# An antibody meets a sigma-70 domain

Let's begin with a glycine. It sits in a loop of our target, an RNA polymerase sigma-70 domain-containing protein from Gammaproteobacteria, with no side chain to shield its backbone. Charged helices complete the site.

The target sequence: MEWLGELNPKQREVLARRFGLLGYEPSTLEDVGAEIGLTRERVRQIQVEALRRLREILSQQGLSLESLFNKLQ

Our starting antibody Fv: VH: QVQLVQSGAEVKKPGASVKVSCKAFGYTFTRFFIHWVRQAPGQGLEWVGWIYTGRGKTNYAQKFQGRVTMTRDTSISTAYMELSRLRSDDTAVYYCARGGESHDGLPIWGQGTMVTVSS VL: DIQMTQSPSSVSASVGDRVTIACRASESIDDFLNWYQQRPGKAPQLLIYAADNLESGVPSRFSGSGSGTDFTLTINSLQPEDFATYYCQQSSLYPYTFGGGTKLEIK

Folding the sequences together gives this model.
Amino acid sequence: MEWLGELNPKQREVLARRFGLLGYEPSTLEDVGAEIGLTRERVRQIQVEALRRLREILSQQGLSLESLFNKLQ
Amino acid sequence: QVQLVQSGAEVKKPGASVKVSCKAFGYTFTRFFIHWVRQAPGQGLEWVGWIYTGRGKTNYAQKFQGRVTMTRDTSISTAYMELSRLRSDDTAVYYCARGGESHDGLPIWGQGTMVTVSS
Amino acid sequence: DIQMTQSPSSVSASVGDRVTIACRASESIDDFLNWYQQRPGKAPQLLIYAADNLESGVPSRFSGSGSGTDFTLTINSLQPEDFATYYCQQSSLYPYTFGGGTKLEIK
Repeated sequence: MEWLGELNPKQREVLARRFGLLGYEPSTLEDVGAEIGLTRERVRQIQVEALRRLREILSQQGLSLESLFNKLQ
Repeated sequence: QVQLVQSGAEVKKPGASVKVSCKAFGYTFTRFFIHWVRQAPGQGLEWVGWIYTGRGKTNYAQKFQGRVTMTRDTSISTAYMELSRLRSDDTAVYYCARGGESHDGLPIWGQGTMVTVSS
Repeated sequence: DIQMTQSPSSVSASVGDRVTIACRASESIDDFLNWYQQRPGKAPQLLIYAADNLESGVPSRFSGSGSGTDFTLTINSLQPEDFATYYCQQSSLYPYTFGGGTKLEIK
């Protein structure tokens, strides 16, 4: 999960809490927001930008977000 | 129109407590955070903490932990900040401010409540 | 805590001038930087959020720039109503922290 280190701290925490990474359990947008002091809509926006950034990082290595998640199936 | 209306000025003695109210108008109160920010006379702004009005969860700056309590009453769309064991350096204007829907700034502010702590 | 350092602490300028105010964070805050205007005796008003986004209803003569640790608020063609104190504020980590303010005075 070295790719998470390329994200800013808010992006990393949002993704980790949303998808149950880095020792978190998966949480809804509202539950994440309630914990970190952001509205559901703001958490959604940060997630969108974090995933966009992650796709950019992976594409520089010839990878895609979809291929990574497919391998985890 | 979206606005926050705060309770009136308070004069307190050291050791007392004060409870400031912040009534919200024109939006869904439970969907937003209410932040409290204070400003001592002639000084800058200092963040005290926030409350998530939908669930009542709070986050306080460490400096105020143990002396501040933030609550809300959703039936009247009102947030409260109570500061206990007051001392003279708590003299300040206390603002409530609503967080943004889609950004991290504070777009909506109450008019402020002056709290004066003097012997 | 993240310290926010504003400079200058005060500035004198004339109507029509271009004014630039700097804000520096003690560590990277990405673009989680907001700017506020406070007129004497009034509550602060949000001008800029996320470093460079103009809040609704704020005149286009205000603009923000920067990312990471160094940020700038610019006022083009200063107007009489712009004489106020300006604060930057980081929203990257709690506690939220403000710069010390920059007082903009009429020359």

Every structure and binding outcome here comes from computation rather than measurement. Numbering runs sequentially along each chain, not by an antibody scheme.

At the start, heavy-chain Phe33 and Trp50 cover that glycine, target Gly37, while heavy-chain Asp104 pairs with target Lys10 and Arg42. Each mutant builds on the best design so far, and only improvements carry forward.

## Heavy-chain His103→Ala + light-chain Asp30→Leu

Heavy-chain His103, in CDR-H3, grazes target Arg42; light-chain Asp30, in CDR-L1, hydrogen-bonds to target Asn8. This mutant is predicted to bind far less strongly than the start. No reliable pose emerges, perhaps because leucine cannot supply that hydrogen bond.

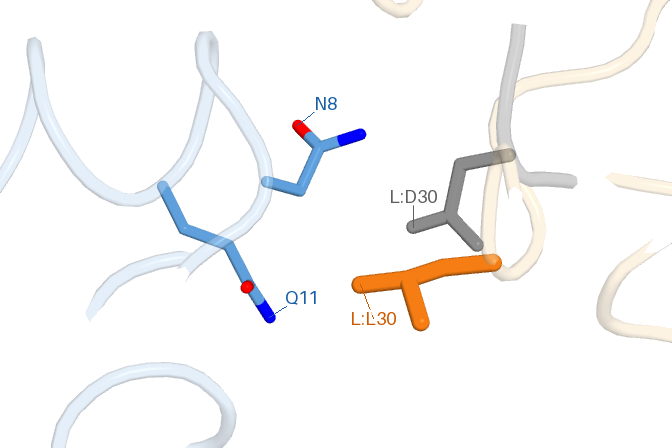
Light-chain Asp30→Leu near target Asn8 and Gln11, with the old side chain gray, the new one orange and the target blue. Only one of the repeated predictions is pictured each time, with dashes for its possible hydrogen bonds; the text follows the consensus of the predictions, so the two can differ.

## Heavy-chain Phe33→Ser + light-chain Ser92→His

Heavy-chain Phe33, in CDR-H1, rests on target Gly37 and Leu38; light-chain Ser92, in CDR-L3, brushes target Lys10. Here's the takeaway: predicted binding improves, and we keep both changes.

The new serine hydrogen-bonds to target Gly37's backbone, and the histidine meets target Pro9. Elsewhere, the heavy chain gains packing against target Thr39 and Glu41 but loses its bonds to target Glu30. Either change could explain the gain.

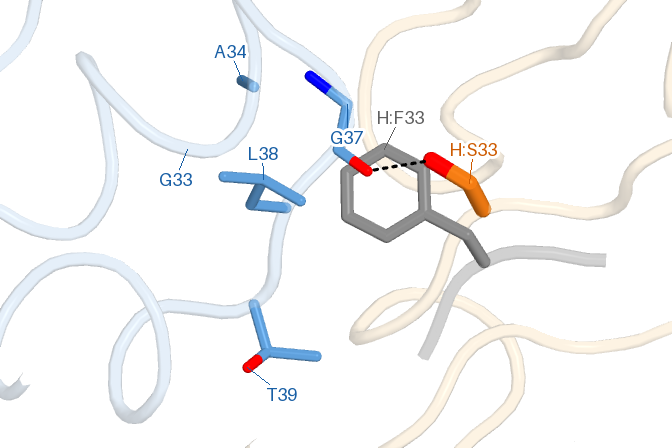
Heavy-chain Phe33→Ser beside target Gly37 and Leu38.

## Heavy-chain Arg31→Leu + Ser33→Asp

In CDR-H1, Arg31 skims target Thr39, and Ser33 holds its new backbone bond. Predicted affinity, set against the best design so far, comes out far behind. The pose is uncertain; aspartate may be a poor partner for the loop's carbonyl oxygens.

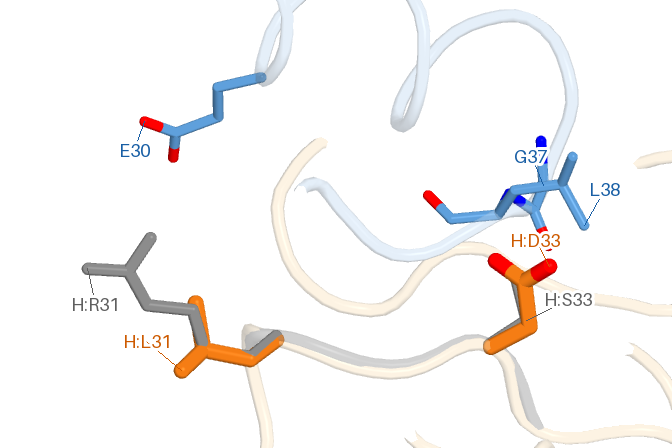
Heavy-chain Arg31→Leu + Ser33→Asp, overlaid on the earlier pose, near target Glu30, Gly37 and Leu38.

## Heavy-chain Phe32→Tyr + Glu101→Tyr

Heavy-chain Phe32 lies against target Thr39. In CDR-H3, Glu101 bonds to that threonine through its own backbone and touches target Glu41. Modelled binding is far weaker, with no dependable pose. A backbone bond could survive substitution, so added bulk may be the trouble.

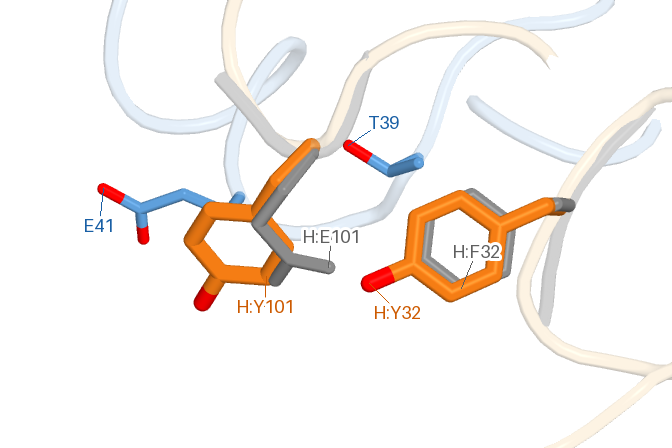
Heavy-chain Phe32→Tyr + Glu101→Tyr, overlaid on the earlier pose, near target Thr39 and Glu41.

## Light-chain Asp30→Leu + Ser91→Tyr

Light-chain Asp30 bonds to target Asn8, and the backbone of Ser91, in CDR-L3, to target Lys10. The takeaway: predicted binding deteriorates sharply. Without a trustworthy pose, we can only suspect a lost bond or crowding around the lysine.

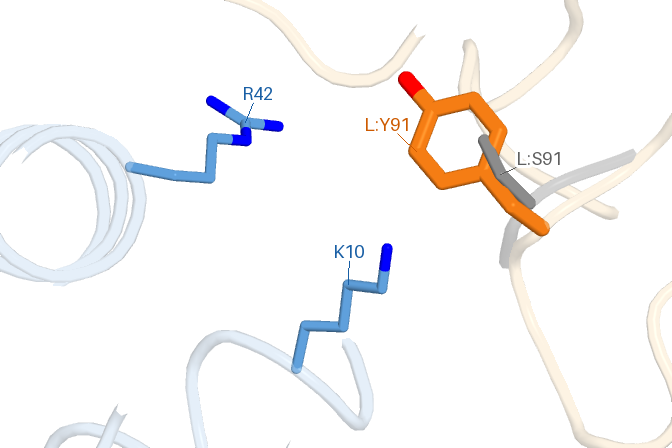
Light-chain Ser91→Tyr, overlaid on the earlier pose, near target Lys10 and Arg42.

## Heavy-chain Gly100→Ala + light-chain Phe32→Ile

Gly100, in CDR-H3, hardly reaches target Thr39; Phe32, in CDR-L1, leans on target Lys10. Computed affinity comes out far behind. Alanine remains peripheral, while isoleucine loses the lysine and only grazes target Asn8. A flat ring probably supports lysine's long side chain better.

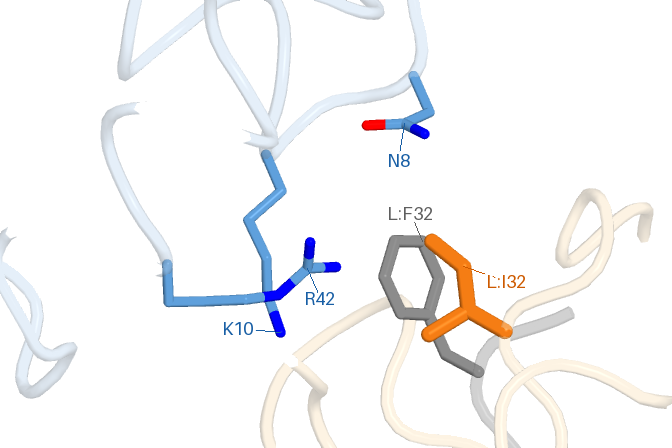
Light-chain Phe32→Ile near target Asn8, Lys10 and Arg42.

## Heavy-chain Asp104→Ile + light-chain Tyr94→Ile

Asp104, in CDR-H3, forms salt bridges with target Lys10 and Arg42; Tyr94, in CDR-L3, bonds to target Ile36's backbone. The mutant is expected to bind far less strongly. Its placement is unresolved, plausibly because isoleucine's side chain offers neither charge nor hydrogen bonding.

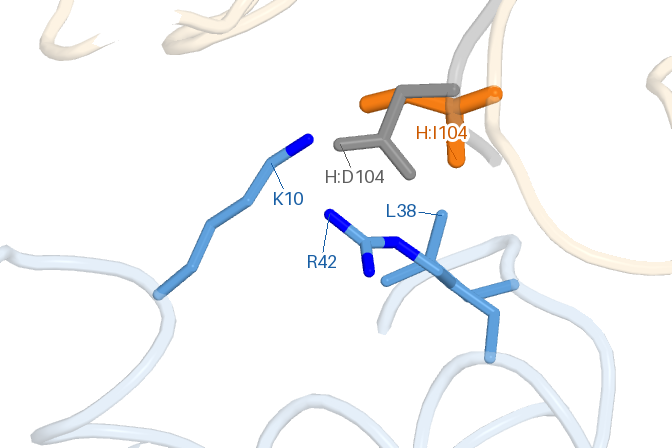
Heavy-chain Asp104→Ile, overlaid on the earlier pose, near target Lys10 and Arg42.

## Light-chain Asp30→His + Ser91→Gln

We return to the residues bonding to target Asn8 and Lys10, now with polar replacements. The upshot: predicted binding falls steeply. No convincing pose appears, which suggests that polarity alone is insufficient at one or both positions.

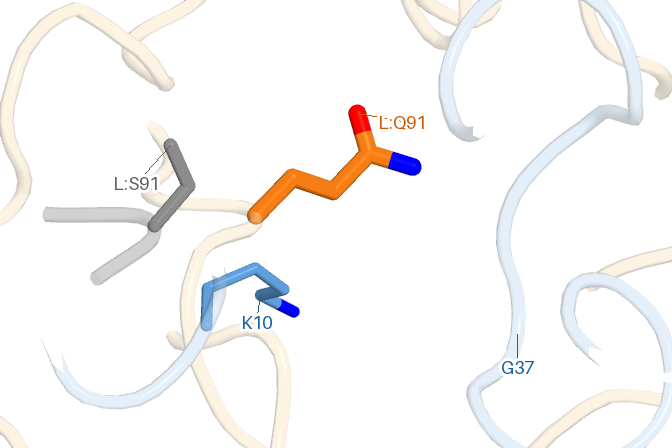
Light-chain Ser91→Gln near target Lys10 and Gly37.

## Heavy-chain Lys57→Asn + Ser102→Trp

Lys57, in CDR-H2, makes a salt bridge with target Glu35; Ser102, in CDR-H3, skirts target Glu41, Arg42 and Gln45. Modelled affinity trails by a wide margin. The pose is unclear, and either the missing charge or tryptophan's bulk could be responsible.

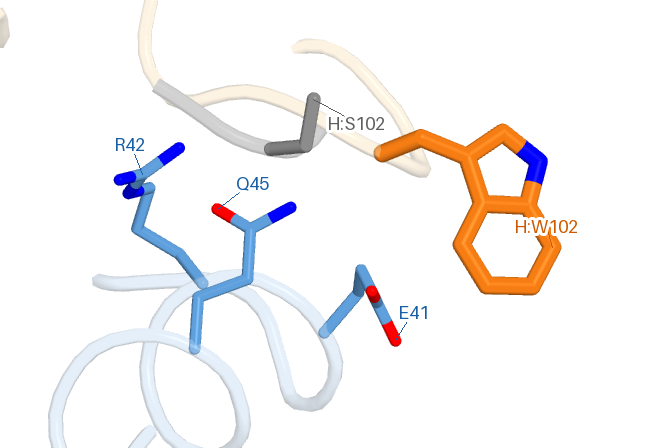
Heavy-chain Ser102→Trp beside target Glu41, Arg42 and Gln45.

## Heavy-chain Ser102→Phe + Asp104→Asn

Heavy-chain Ser102 lightly touches that same helix, while Asp104 pairs with target Lys10 and Arg42. The mutant is predicted to bind far more weakly, with no settled pose. Asparagine keeps aspartate's shape without its charge, so charge may matter, though the added ring clouds that inference.

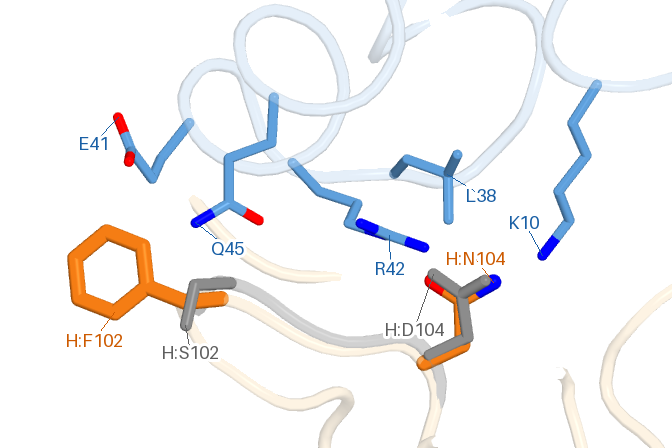
Heavy-chain Ser102→Phe + Asp104→Asn, overlaid on the earlier pose, near target Lys10, Glu41 and Arg42.

## Heavy-chain Arg55→Gln + Asp104→Pro

Arg55, in CDR-H2, pairs with target Asp31 and touches target Ala34; heavy-chain Asp104 bridges the target's lysine and arginine. The takeaway: computed binding deteriorates greatly. We get no reliable pose, likely because both changes remove paired charges; proline may also distort the loop.

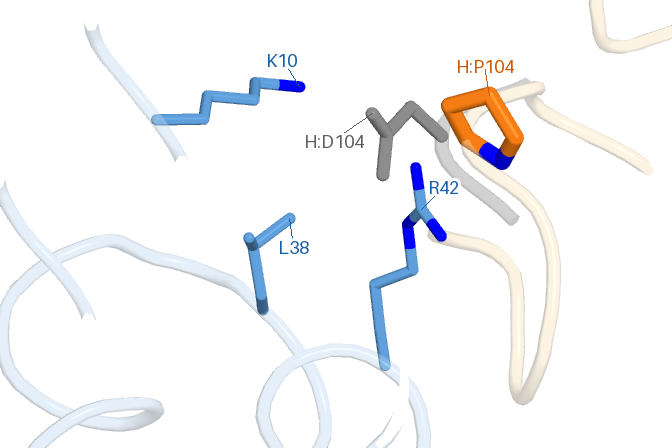
Heavy-chain Asp104→Pro, overlaid on the earlier pose, near target Lys10 and Arg42.

## Heavy-chain Ser33→Phe + light-chain Asp30→Ser

Heavy-chain Ser33 bonds to target Gly37, and light-chain Asp30 to target Asn8. Predicted affinity lands far behind, and the pose is uncertain. Since the starting complex accommodates this phenylalanine, suspicion leans toward losing the aspartate.

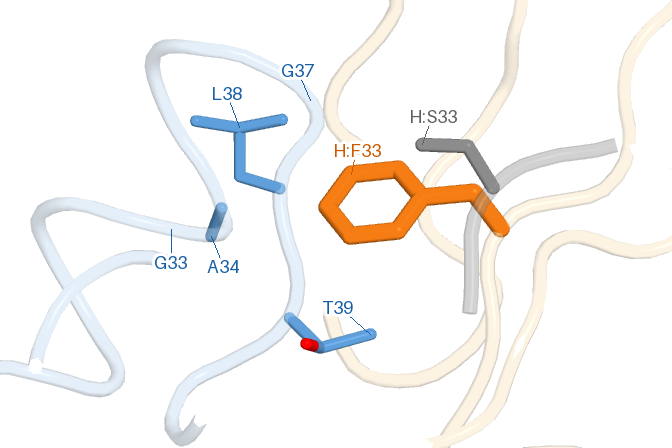
Heavy-chain Ser33→Phe beside target Gly37 and Leu38.

## Heavy-chain Arg31→Asp + light-chain Phe32→Tyr

Heavy-chain Arg31 just reaches target Thr39; light-chain Phe32 rests on target Lys10. This mutant is predicted to bind more strongly, and becomes the best design so far.

The aspartate stays peripheral. Tyrosine retains the lysine contact and adds packing and a hydrogen bond with target Asn8, while light-chain Tyr96 gains a bond to target Lys10. Some heavy-chain packing is lost. The contacts point toward the new tyrosine, but this mutant cannot separate the changes.

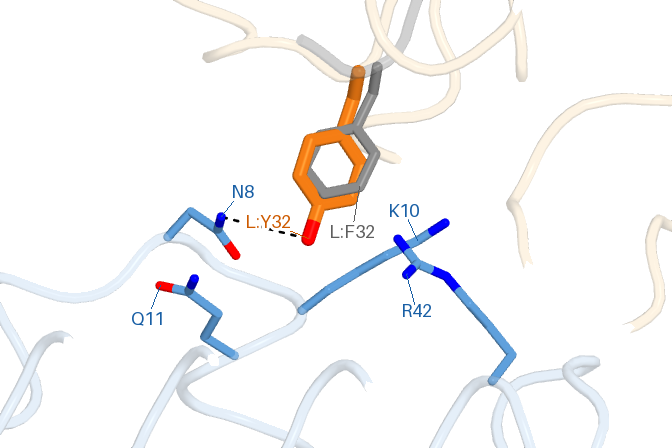
Light-chain Phe32→Tyr near target Asn8 and Lys10.

## Heavy-chain Ser102→Thr + light-chain His92→Leu

Heavy-chain Ser102 brushes target Glu41, Arg42 and Gln45; light-chain His92 sits against target Pro9. The upshot: predicted binding improves, and both changes carry forward.

Threonine's contacts remain faint, while leucine covers target Asn8 as well as Pro9. Light-chain Tyr32 and Tyr96 lose their hydrogen bonds to the target, so nonpolar packing around the proline may outweigh those bonds.

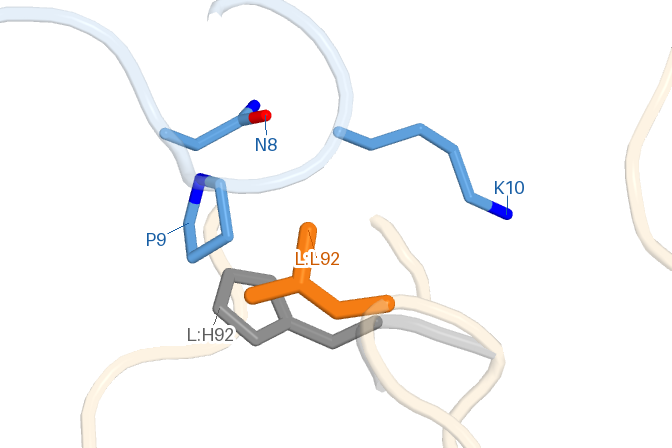
Light-chain His92→Leu beside target Asn8, Pro9 and Lys10.

## Heavy-chain Ser33→His + light-chain Tyr32→Trp

Heavy-chain Ser33 touches and bonds to target Gly37; light-chain Tyr32 covers target Asn8 and Lys10. Computed affinity comes out behind.

Histidine bonds instead to the backbone of target Gly33 and Ala34, and tryptophan trades target Asn8 for Ile46. Despite new contacts elsewhere, heavy-chain Tyr52 loses its packing against target Gly33 and Gly37. The larger rings may disturb their neighbors' fit.

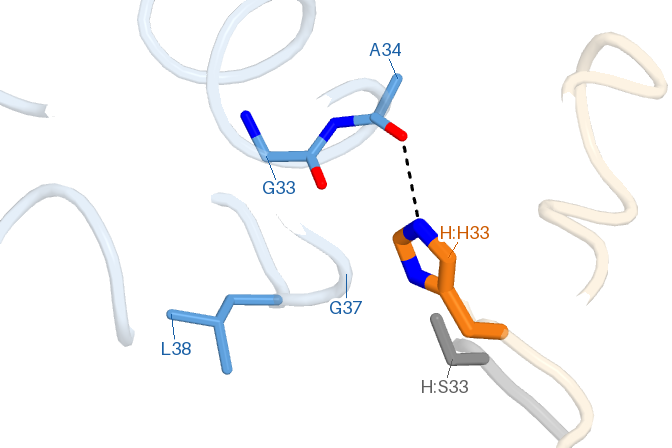
Heavy-chain Ser33→His near target Gly33, Ala34 and Gly37.

## Heavy-chain Asp31→Arg + Thr102→Ser

These changes restore starting residues. Heavy-chain Asp31 grazes target Thr39, and Thr102 skims the helix around target Arg42. The mutant is predicted to bind about as strongly as the best design so far, which we retain.

Both positions stay peripheral, and light-chain Tyr32 regains its bond to target Asn8. This suggests that the earlier gains come mainly from the accompanying light-chain changes, Phe32→Tyr and His92→Leu.

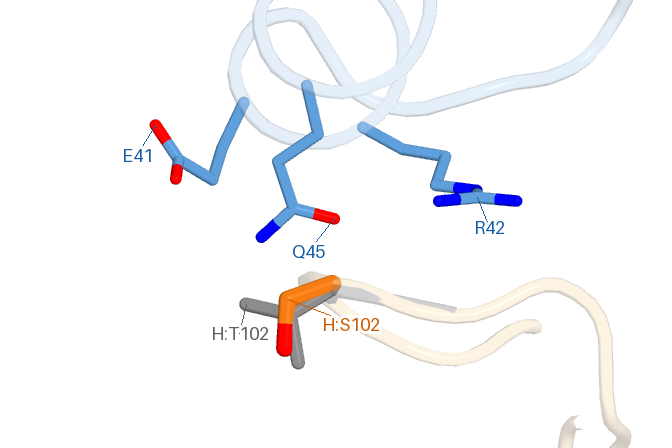
Heavy-chain Thr102→Ser beside target Glu41, Arg42 and Gln45.

## Light-chain Asp30→Asn + Tyr32→Arg

Light-chain Asp30 bonds to target Asn8, while Tyr32 lies across that asparagine and target Lys10. The takeaway: predicted binding deteriorates sharply. No credible pose emerges; a more positive CDR-L1 may repel the target's lysine.

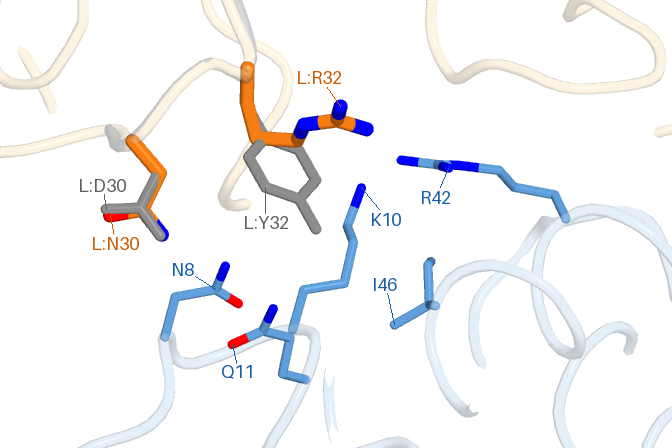
Light-chain Asp30→Asn + Tyr32→Arg, overlaid on the earlier pose, near target Asn8 and Lys10.

## Heavy-chain Ser33→Tyr + light-chain Tyr32→Thr

Again we change the serine on target Gly37 and the ring over target Asn8 and Lys10. Modelled affinity comes out far behind.

The new tyrosine bonds to the backbone of target Gly33, Ala34 and Leu38, but threonine makes no lasting contact, and heavy-chain Tyr52 leaves the target's glycines. The extra bonds apparently cannot repay the lost packing.

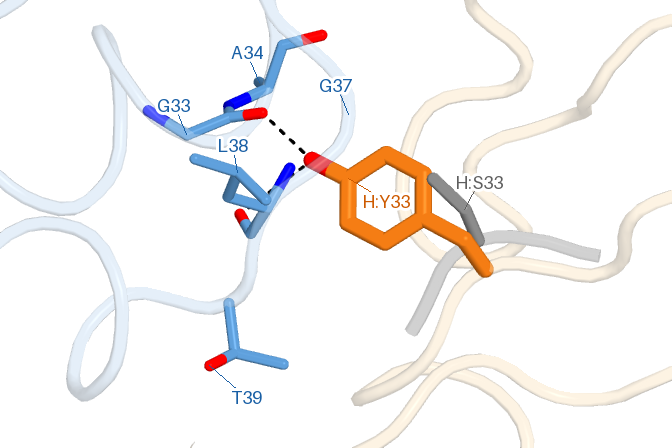
Heavy-chain Ser33→Tyr near target Gly33, Ala34, Gly37 and Leu38.

## What this target wants

The best design overall carries heavy-chain Arg31→Asp + Phe33→Ser + Ser102→Thr and light-chain Phe32→Tyr + Ser92→Leu. Its predicted binding is far better than the start's, and its interface is modelled with confidence.

Its sequence: VH: QVQLVQSGAEVKKPGASVKVSCKAFGYTFTDFSIHWVRQAPGQGLEWVGWIYTGRGKTNYAQKFQGRVTMTRDTSISTAYMELSRLRSDDTAVYYCARGGETHDGLPIWGQGTMVTVSS VL: DIQMTQSPSSVSASVGDRVTIACRASESIDDYLNWYQQRPGKAPQLLIYAADNLESGVPSRFSGSGSGTDFTLTINSLQPEDFATYYCQQSLLYPYTFGGGTKLEIK

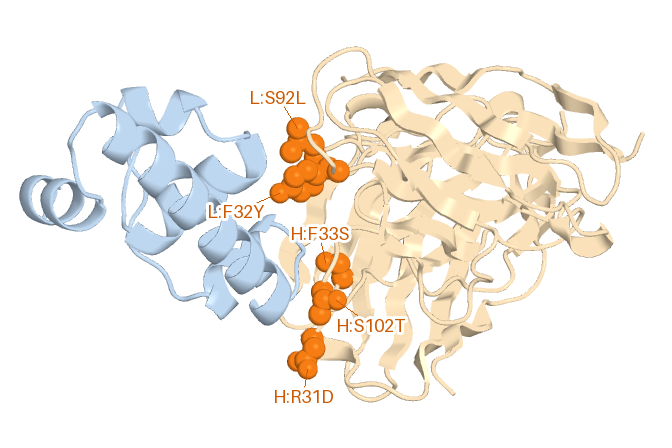
The final complex, with the target pale blue, the antibody pale orange and side chains that differ from the start as orange spheres.

Every mutant pairs two changes, so lessons about single positions remain inferences. Around target Gly37, the predictions favor a small hydrogen-bonding residue, heavy-chain Ser33, flanked by aromatic heavy-chain Trp50 and Tyr52. Nearby, light-chain Tyr94 bonds to target Ile36's backbone, and heavy-chain Phe32 and Glu101 hold target Thr39.

They also favor matched charges: heavy-chain Asp104 for target Lys10 and Arg42, and heavy-chain Arg55 and Lys57 for target Asp31 and Glu35. Along target Asn8, Pro9 and Lys10, they favor a light chain offering aspartate at 30, a tyrosine ring at 32, serine's backbone bond at 91 and nonpolar leucines at 92 and 93.

Heavy-chain 31 appears to accept arginine or aspartate, and 102 serine or threonine. The predictions discourage replacing heavy-chain Asp104 or light-chain Asp30, removing the ring at light-chain 32, and placing bulky residues at heavy-chain 33 or 102 or light-chain 91.